# Side-chain swaps in an antibody against an MPT63-like protein

The target is an MPT63-like domain-containing protein from Mycobacterium. Its site spans several strands and the loops beside them.

Target sequence: MALGAAMRQCDYSRTSVAPRLPAVSPPTGTGSALIHRAGSRVVAEVHLVNPAEPGMHYDVGLIQAPRPSTAPCGPGAPGTAFTGLDLDAGGTGTVTIQDTVRQGTTGVWVIVERPNSNSQDPAEFYTSEFLVPM

Starting antibody variable domains: VH: QVQLVQSGAEVKKPGASVKVSCKASGYTFTDSNIHWVRQAPGQGLEWMGYIDPSSGDTKYNEKFRGKATMTSDTSASTAYMELSSLRSDDTAVYYCARGTNTSLVLHYWGQGTTVTVSS VL: DIVMTQSPSTLSASVGDRVTITCKASQDIYKYLAWYQQKPGKAPKLLISDATKLQSGVPSRFSGSGSGTEFTLTISSLQPDDFATYFCQQDFDDPWTFGQGTKLEIK

Predicted starting complex, target first:
Amino acid sequence: MALGAAMRQCDYSRTSVAPRLPAVSPPTGTGSALIHRAGSRVVAEVHLVNPAEPGMHYDVGLIQAPRPSTAPCGPGAPGTAFTGLDLDAGGTGTVTIQDTVRQGTTGVWVIVERPNSNSQDPAEFYTSEFLVPM
Amino acid sequence: QVQLVQSGAEVKKPGASVKVSCKASGYTFTDSNIHWVRQAPGQGLEWMGYIDPSSGDTKYNEKFRGKATMTSDTSASTAYMELSSLRSDDTAVYYCARGTNTSLVLHYWGQGTTVTVSS
Amino acid sequence: DIVMTQSPSTLSASVGDRVTITCKASQDIYKYLAWYQQKPGKAPKLLISDATKLQSGVPSRFSGSGSGTEFTLTISSLQPDDFATYFCQQDFDDPWTFGQGTKLEIK
């Protein structure tokens, strides 16, 4: 599936407050994810092409739903897995991320973020266009 | 340098209980599940289940449901496994272990805790 | 439960020999097969993940092959440090299960 430009909260809802973040740029790359269940695990194969950002580091998260709207979904949060993705000199990268499917999980989604050392908000982000049913 | 350090050997009588600890260091404790694996003397390995330290959620191998109780204390970066109503066939070495987010196989193992149940 | 069957249960060999240990799954587990080495009194050590992926710090004389239901661990030239018990494990589905083990003994 394609990764889109929608900023999402941890419960997957679109954020209504993000319009006041002028430091967050629209995505300049193209992202996709292959998400599937393999036995007791969920596997996401994440691909990113951004020729404008050769060698750039991104954080990739695999997030299980549902989640309370106030629950965090960053590294170490329940039902999340995170890893790094580094683009090559051509601006292309691929990574596989896996997690065990939690009891009560009905769907999963992927986030890809470029960290911003000067802000809590990412410099660039991509999110799954829909929840993948589990 | 990920480390899992387990509590020392235990000798118990039938009917007692025992609580084995597994202290984690070198990583963020809530990032991965802690698994427990049993090995009876001269026998193979048996997966007992895991705890997710971020939520306290557990998954048990049905063989050990009701025998084993897995808990964790995130403030101490420590996982626990309690065995109840001990019998002589609970005599074994018990290991804790964990994987990573790119591979779920058991990369890191504790040194093992010997539990001996004898009258 | 997915039954993992190892063969042989015991293998006698000499330093320098090539040895092969086989693991068979009762159903398709794709590539989700790990190999462990265990020495007496020690925890298991992961050698190979995903059927073929050699772990960091593991000597290149160890190799894994197979997919689906049949898997092989090969040691190309035995060293004294390799006399141990070897276990396969499927990590495809709950409950995770191990083979019964193969004890590799000095001849």
């Amino acid at each position: 599936m394609a990764l889109g430009a929608a900023m999402r909260q941890c419960d997957y809802s679109r954020t209504s407050v993000a319009p006041r973040l002028p430091a967050v740029s629209p995505p300049t790359g193209t992202g996709s994810a292959l998400i599937h269940r393999a036995g007791s695990r969920v596997v996401a194969e994440v691909h990113l092409v951004n020729p404008a950002e050769p060698g750039m580091h991104y954080d990739v998260g695999l997030i299980q739903a549902p989640r309370p709207s106030t629950a965090p979904c960053g590294p170490g949060a329940p039902g999340t897995a995170f890893t790094g993705l580094d683009l090559d000199a051509g601006g292309t990268g691929t990574v596989t991320i896996q997690d065990t499917v939690r009891q009560g999980t009905t769907g999963v989604w992927v986030i890809v973020e470029r960290p911003n050392s000067n802000s809590q908000d990412p410099a660039e982000f991509y999110t799954s266009e829909f929840l993948v049913p589990m | 340098q990920v480390q899992l350090v387990q509590s020392g050997a235990e000798v118990k009588k039938p009917g007692a209980s025992v609580k084995v600890s597994c202290k984690a260091s070198g990583y963020t404790f809530t990032d991965s599940n802690i698994h427990w694996v049993r090995q009876a003397p001269g026998q193979g390995l048996e997966w007992m289940g895991y705890i997710d330290p971020s939520s306290g959620d557990t998954k048990y191998n049905e063989k050990f449901r009701g025998k084993a109780t897995m808990t964790s204390d995130t403030s101490a970066s420590t996982a626990y496994m309690e065995l109840s109503s001990l019998r002589s066939d609970d005599t074994a070495v018990y290991y804790c272990a964990r994987g990573t987010n790119t591979s779920l196989v058991l990369h890191y193992w504790g040194q093992g805790t010997t539990v001996t149940v004898s009258s | 439960d997915i039954v993992m069957t190892q063969s042989p249960s015991t293998l006698s060999a000499s330093v320098g020999d090539r040895v092969t240990i086989t693991c068979k799954a009762s159903q398709d587990i794709y590539k989700y097969l790990a190999w462990y080495q265990q020495k007496p009194g020690k925890a298991p050590k992961l050698l190979i993940s995903d059927a073929t992926k050699l772990q960091s710090g593991v000597p290149s004389r160890f190799s894994g092959s197979g997919s689906g239901t049949e898997f092989t661990l090969t040691i190309s030239s035995l060293q004294p440090d390799d006399f141990a018990t070897y276990f396969c494990q499927q990590d495809f589905d709950d409950p995770w299960t191990f083979g019964q083990g193969t004890k590799l003994e000095i001849k």

All structures and binding effects here are computed predictions, not experimental measurements. Antibody residues carry H: (heavy chain) or L: (light chain), and target residues have no prefix. Numbering runs sequentially along each chain. Each mutant is built on and compared with the current lead, initially the starting design.

1. L:D94Q replaces a CDR-L3 aspartate that grazes Ser40. The model expects binding to fall, so the lead is unchanged. The glutamine cannot be placed reliably, and the aspartate's faint contact does not explain the loss.

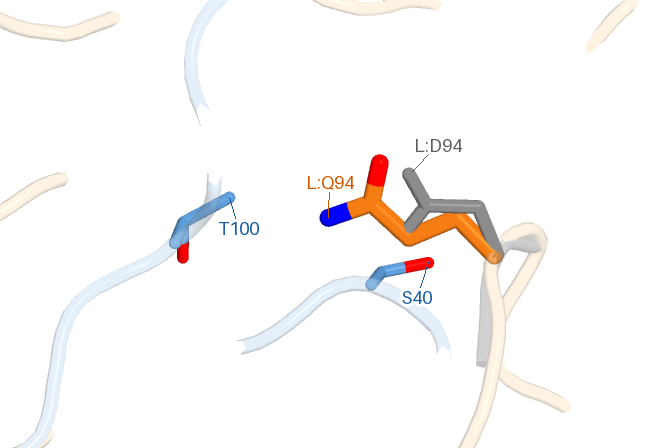
L:D94Q is shown with the old side chain in gray, the new one in orange, and target residues Ser40 and Thr100 in blue. These views use one predicted model apiece and draw its polar contacts as dashes; only those that persist from model to model count as bonds in the text.

2. H:T30V changes a CDR-H1 threonine that just reaches Gly76. The predicted interface is about as stable as before, and the swap is not kept. Valine, similar in shape but nonpolar, rests against Gly76, while H:Asn101 gains packing with Phe82 and H:Thr102 with Thr96, to no evident benefit.

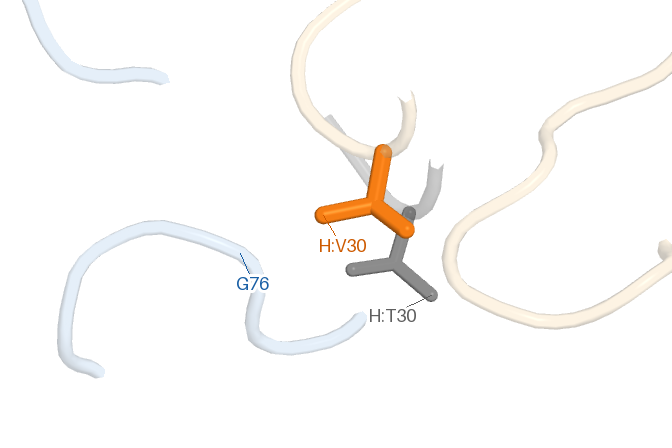
H:T30V is shown beside target Gly76.

3. H:D31S removes a CDR-H1 aspartate that hydrogen-bonds to the Gly76 backbone. Predicted binding improves, and this mutant becomes the current lead. Serine only brushes Gly76, but H:Thr30 now packs there and H:Asn101 meets Phe82. A smaller, neutral residue may let its neighbors settle closer.

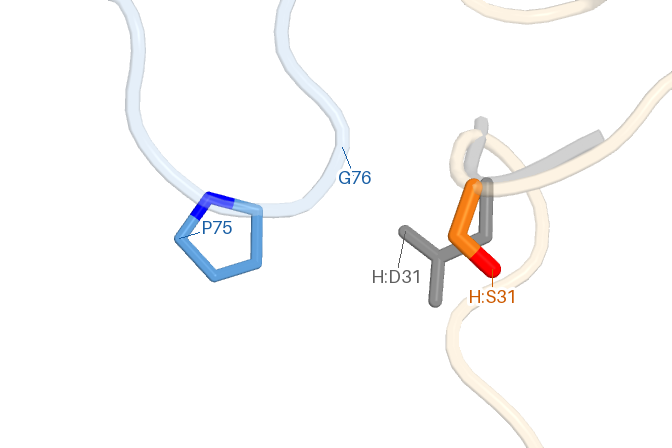
H:D31S is shown with target Pro75 and Gly76.

4. H:T30H and L:D91Y come together. In the lead, H:Thr30 lies against Gly76 and hydrogen-bonds to its backbone, while L:Asp91 in CDR-L3 holds Arg41 through a salt bridge and a backbone hydrogen bond. Computed affinity drops sharply, and both swaps are discarded. No dependable binding geometry emerges. Losing Arg41's charge partner is a likely cause, though the bulkier histidine could also contribute.

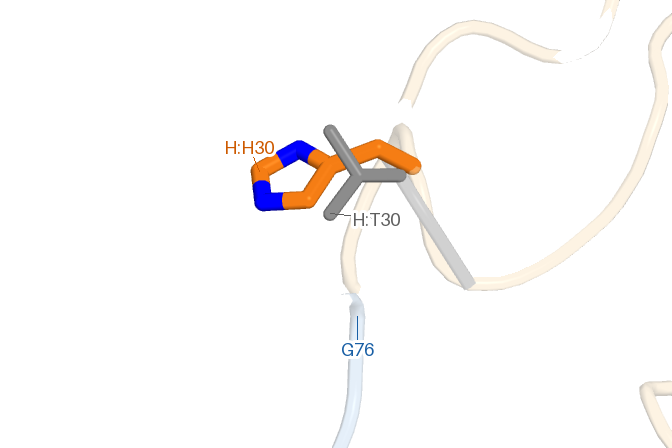
H:T30H is overlaid on the earlier design's pose near target Gly76.

5. L:Y30E and L:D93E alter a CDR-L1 tyrosine with no lasting target contact and a CDR-L3 aspartate that skims Gly39 and Ser40. The prediction flags affinity as higher, and both swaps join the lead. L:Glu30 grazes Ala38, L:Glu93 packs against Gly39 and hydrogen-bonds to the Ser40 backbone, and the L:Asp94 backbone also bonds to Ser40. Glutamate's longer reach at L:93 may help, but neither swap is tested alone.

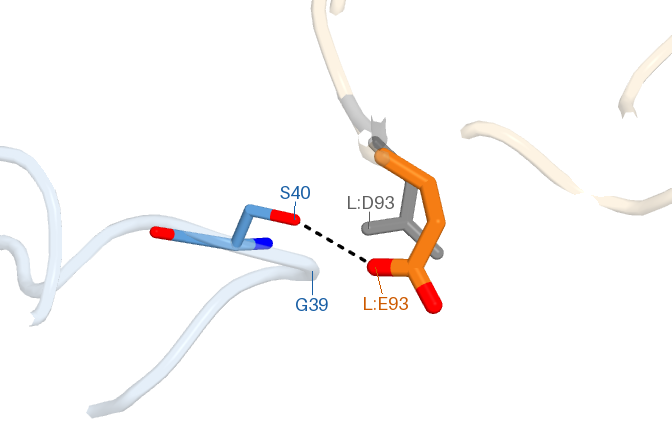
L:D93E is shown with target Gly39 and Ser40.

6. H:D52N and H:T102S change a CDR-H2 aspartate salt-bridged to Arg102 and a CDR-H3 threonine that leans on Thr83 and bonds through its backbone to Gln98. The model suggests lower affinity, so the lead stands. Serine keeps the backbone bond, but the Thr83 packing and the original bridge disappear. Either loss could matter, and a new bridge from H:Asp57 to Arg102 apparently cannot compensate.

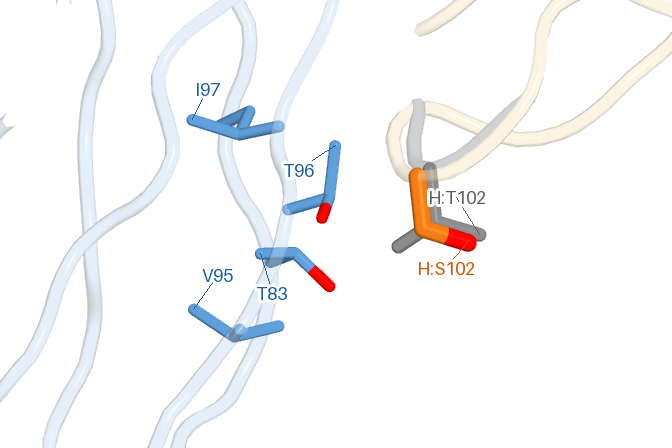
H:T102S is shown with target Thr83, Val95, Thr96 and Ile97.

7. H:V105A trims a CDR-H3 valine that makes no persistent contact with the target. The model expects binding to rise, making this the current lead. Alanine also lacks steady contact. Elsewhere, a backbone hydrogen bond to Ser40 passes from L:Asp94 to L:Phe92, and H:Tyr50 leaves Thr100. The effect seems indirect, and the contacts do not settle its cause.

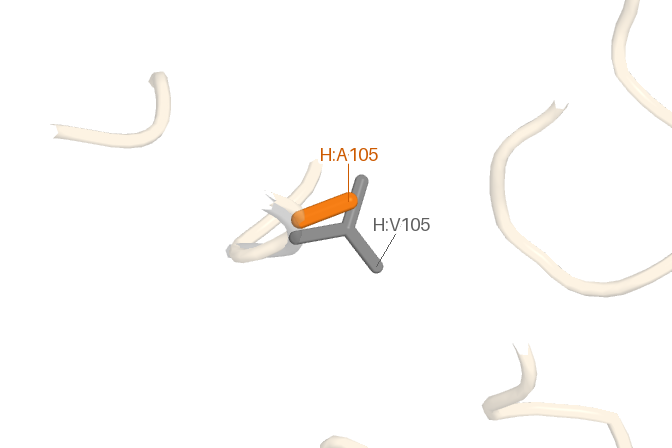
H:V105A is shown with no target residue close enough to draw.

8. L:Y32E replaces a CDR-L1 tyrosine lying against Ala38 and Arg41. The modelled interface is far less stable, and the swap is dropped. The mutant's placement is uncertain. Although glutamate could in principle pair with arginine, this position probably needs the ring's broad packing surface.

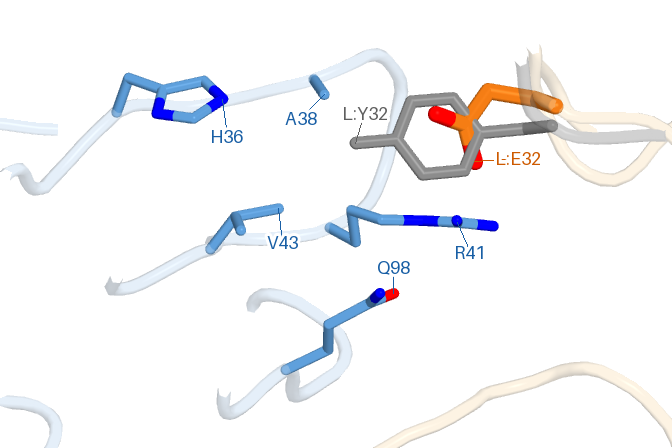
L:Y32E is overlaid on the earlier design's pose near target His36, Ala38, Arg41, Val43 and Gln98.

9. H:L104A shortens a CDR-H3 leucine nestled against Arg41 and Gln98. Predicted binding deteriorates, so leucine stays. Alanine still meets Arg41 but misses Gln98. Backbone bonds to Gln98 and Ser40 shift to H:Thr100 and L:Asp94, respectively, and H:Tyr50 regains target Thr100. These adjustments seem unable to replace leucine's nonpolar bulk.

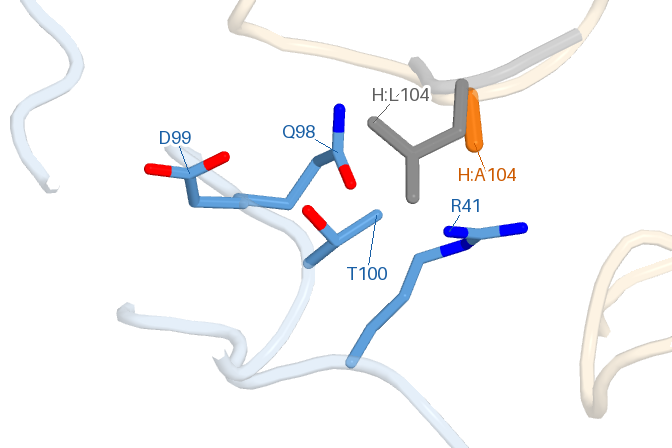
H:L104A is shown with target Arg41, Gln98, Asp99 and Thr100.

10. H:S54L enlarges a CDR-H2 serine that sits against Pro78. Computed affinity goes down steeply, and the lead is retained. Leucine touches both Ala77 and Pro78, but H:Thr30 loses its hold on Gly76 and H:Asn33 its hydrogen bond to Thr100. The added bulk probably pries CDR-H1 away from the target.

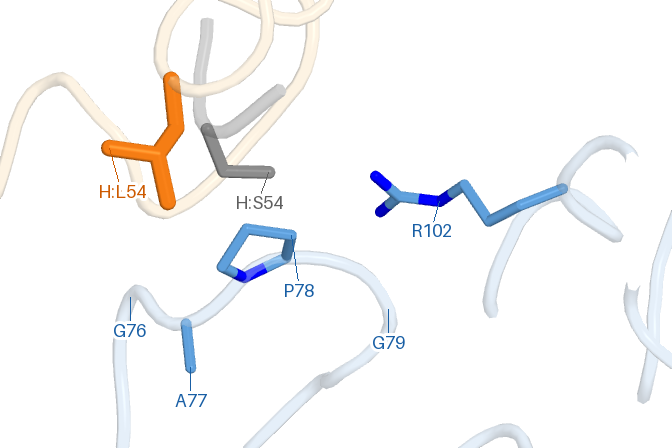
H:S54L is shown with target Gly76 through Gly79 and Arg102.

11. H:S103D adds negative charge where a CDR-H3 serine lightly touches Gln98. Predicted affinity is essentially flat, and the swap is not adopted. Aspartate makes the same marginal contact, suggesting that its charge finds little use, while H:Thr102 loses its Thr83 packing.

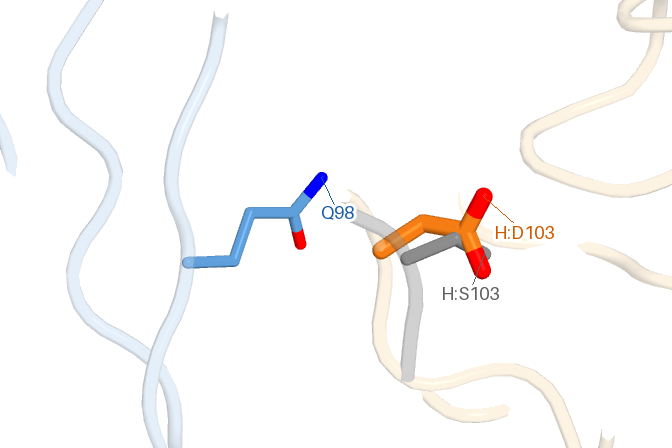
H:S103D is shown beside target Gln98.

12. H:D52S and L:D50S remove the aspartate bridging to Arg102 and a CDR-L2 aspartate at the fringe of Arg41 and Gln98. The model suggests much lower affinity, so neither is kept. Neither serine holds a steady contact, the antibody shifts, and L:Phe92 loses a backbone bond to Ser40. Removing negative charge near both arginines is a plausible cause, though each swap's share is unknown.

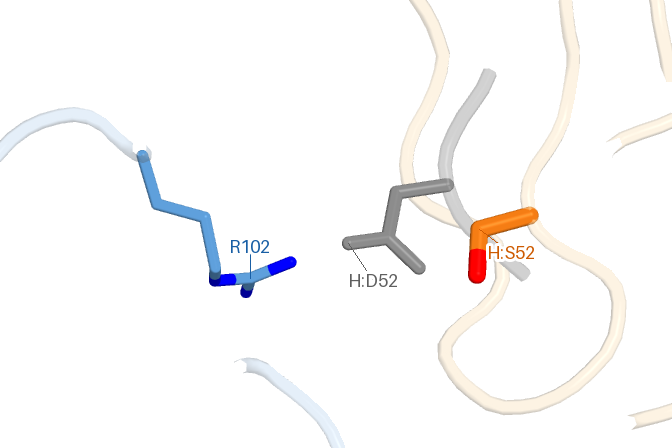
H:D52S is shown beside target Arg102.

13. H:D57E and H:S103R lengthen a CDR-H2 aspartate that grazes Arg102 and replace the serine bordering Gln98. The model expects binding to fall heavily, leaving the lead in place. It finds no reliable arrangement for the complex. A large positive residue near Arg41 could cause crowding or repulsion, but the glutamate cannot be ruled out.

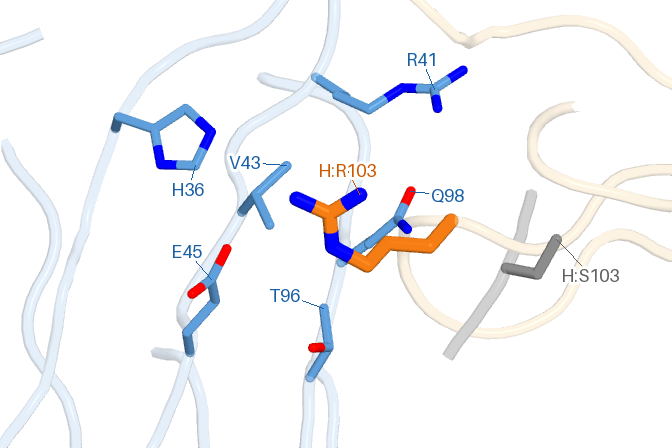
H:S103R is overlaid on the earlier design's pose near target His36, Arg41, Val43, Glu45, Thr96 and Gln98.

14. H:S54V puts a branched side chain in place of the serine against Pro78. The predicted interface is less stable, and serine remains. Valine keeps the Pro78 contact, while L:Glu93 and L:Asp94 gain hydrogen bonds to Ser40 and L:Phe92 loses one. As with leucine, extra bulk or the missing hydroxyl may be responsible.

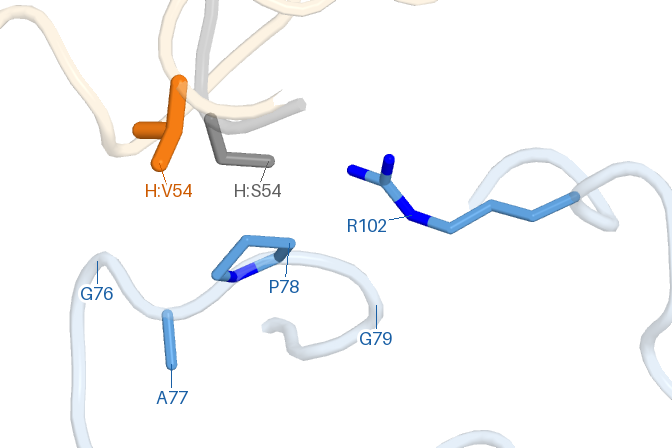
H:S54V is shown with target Gly76 through Gly79 and Arg102.

The best design overall is mutant 7, carrying H:D31S, H:V105A, L:Y30E and L:D93E. It is predicted to bind far better than the start, with a confidently modelled interface.

Final sequence: VH: QVQLVQSGAEVKKPGASVKVSCKASGYTFTSSNIHWVRQAPGQGLEWMGYIDPSSGDTKYNEKFRGKATMTSDTSASTAYMELSSLRSDDTAVYYCARGTNTSLALHYWGQGTTVTVSS VL: DIVMTQSPSTLSASVGDRVTITCKASQDIEKYLAWYQQKPGKAPKLLISDATKLQSGVPSRFSGSGSGTEFTLTISSLQPDDFATYFCQQDFEDPWTFGQGTKLEIK

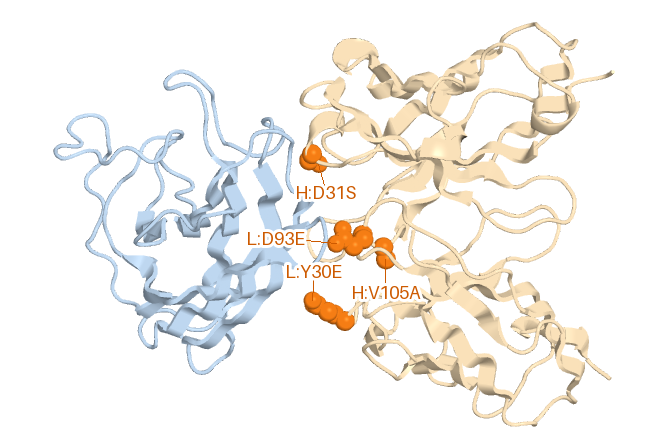
The final complex shows the target in pale blue and the antibody in pale orange, with side chains that differ from the start as orange spheres.

Against this target, the predictions favor acidic partners for the site's arginines: L:Asp91 for Arg41 and H:Asp52 for Arg102, although both are changed only in paired swaps. They also favor substantial packing around Arg41, from aromatic L:Tyr32 and aliphatic H:Leu104.

The rest of the modelled interface relies on close fit and hydrogen bonds, often through backbone atoms. H:Asn101 and H:Thr102 engage the strands at Ala81 through Thr83 and Gln98, L:Phe92 and L:Glu93 cover Ala38 through Ser40, H:Thr30 meets Gly76, and H:Asn33 bonds to Thr100.

Small residues are favored at H:31, H:54 and H:105, as are the glutamate pair at L:30 and L:93 and aspartate at L:94. The predictions argue against stripping acids or packing surface from around the arginines, against larger nonpolar residues facing Pro78, and, more tentatively, against arginine at H:103.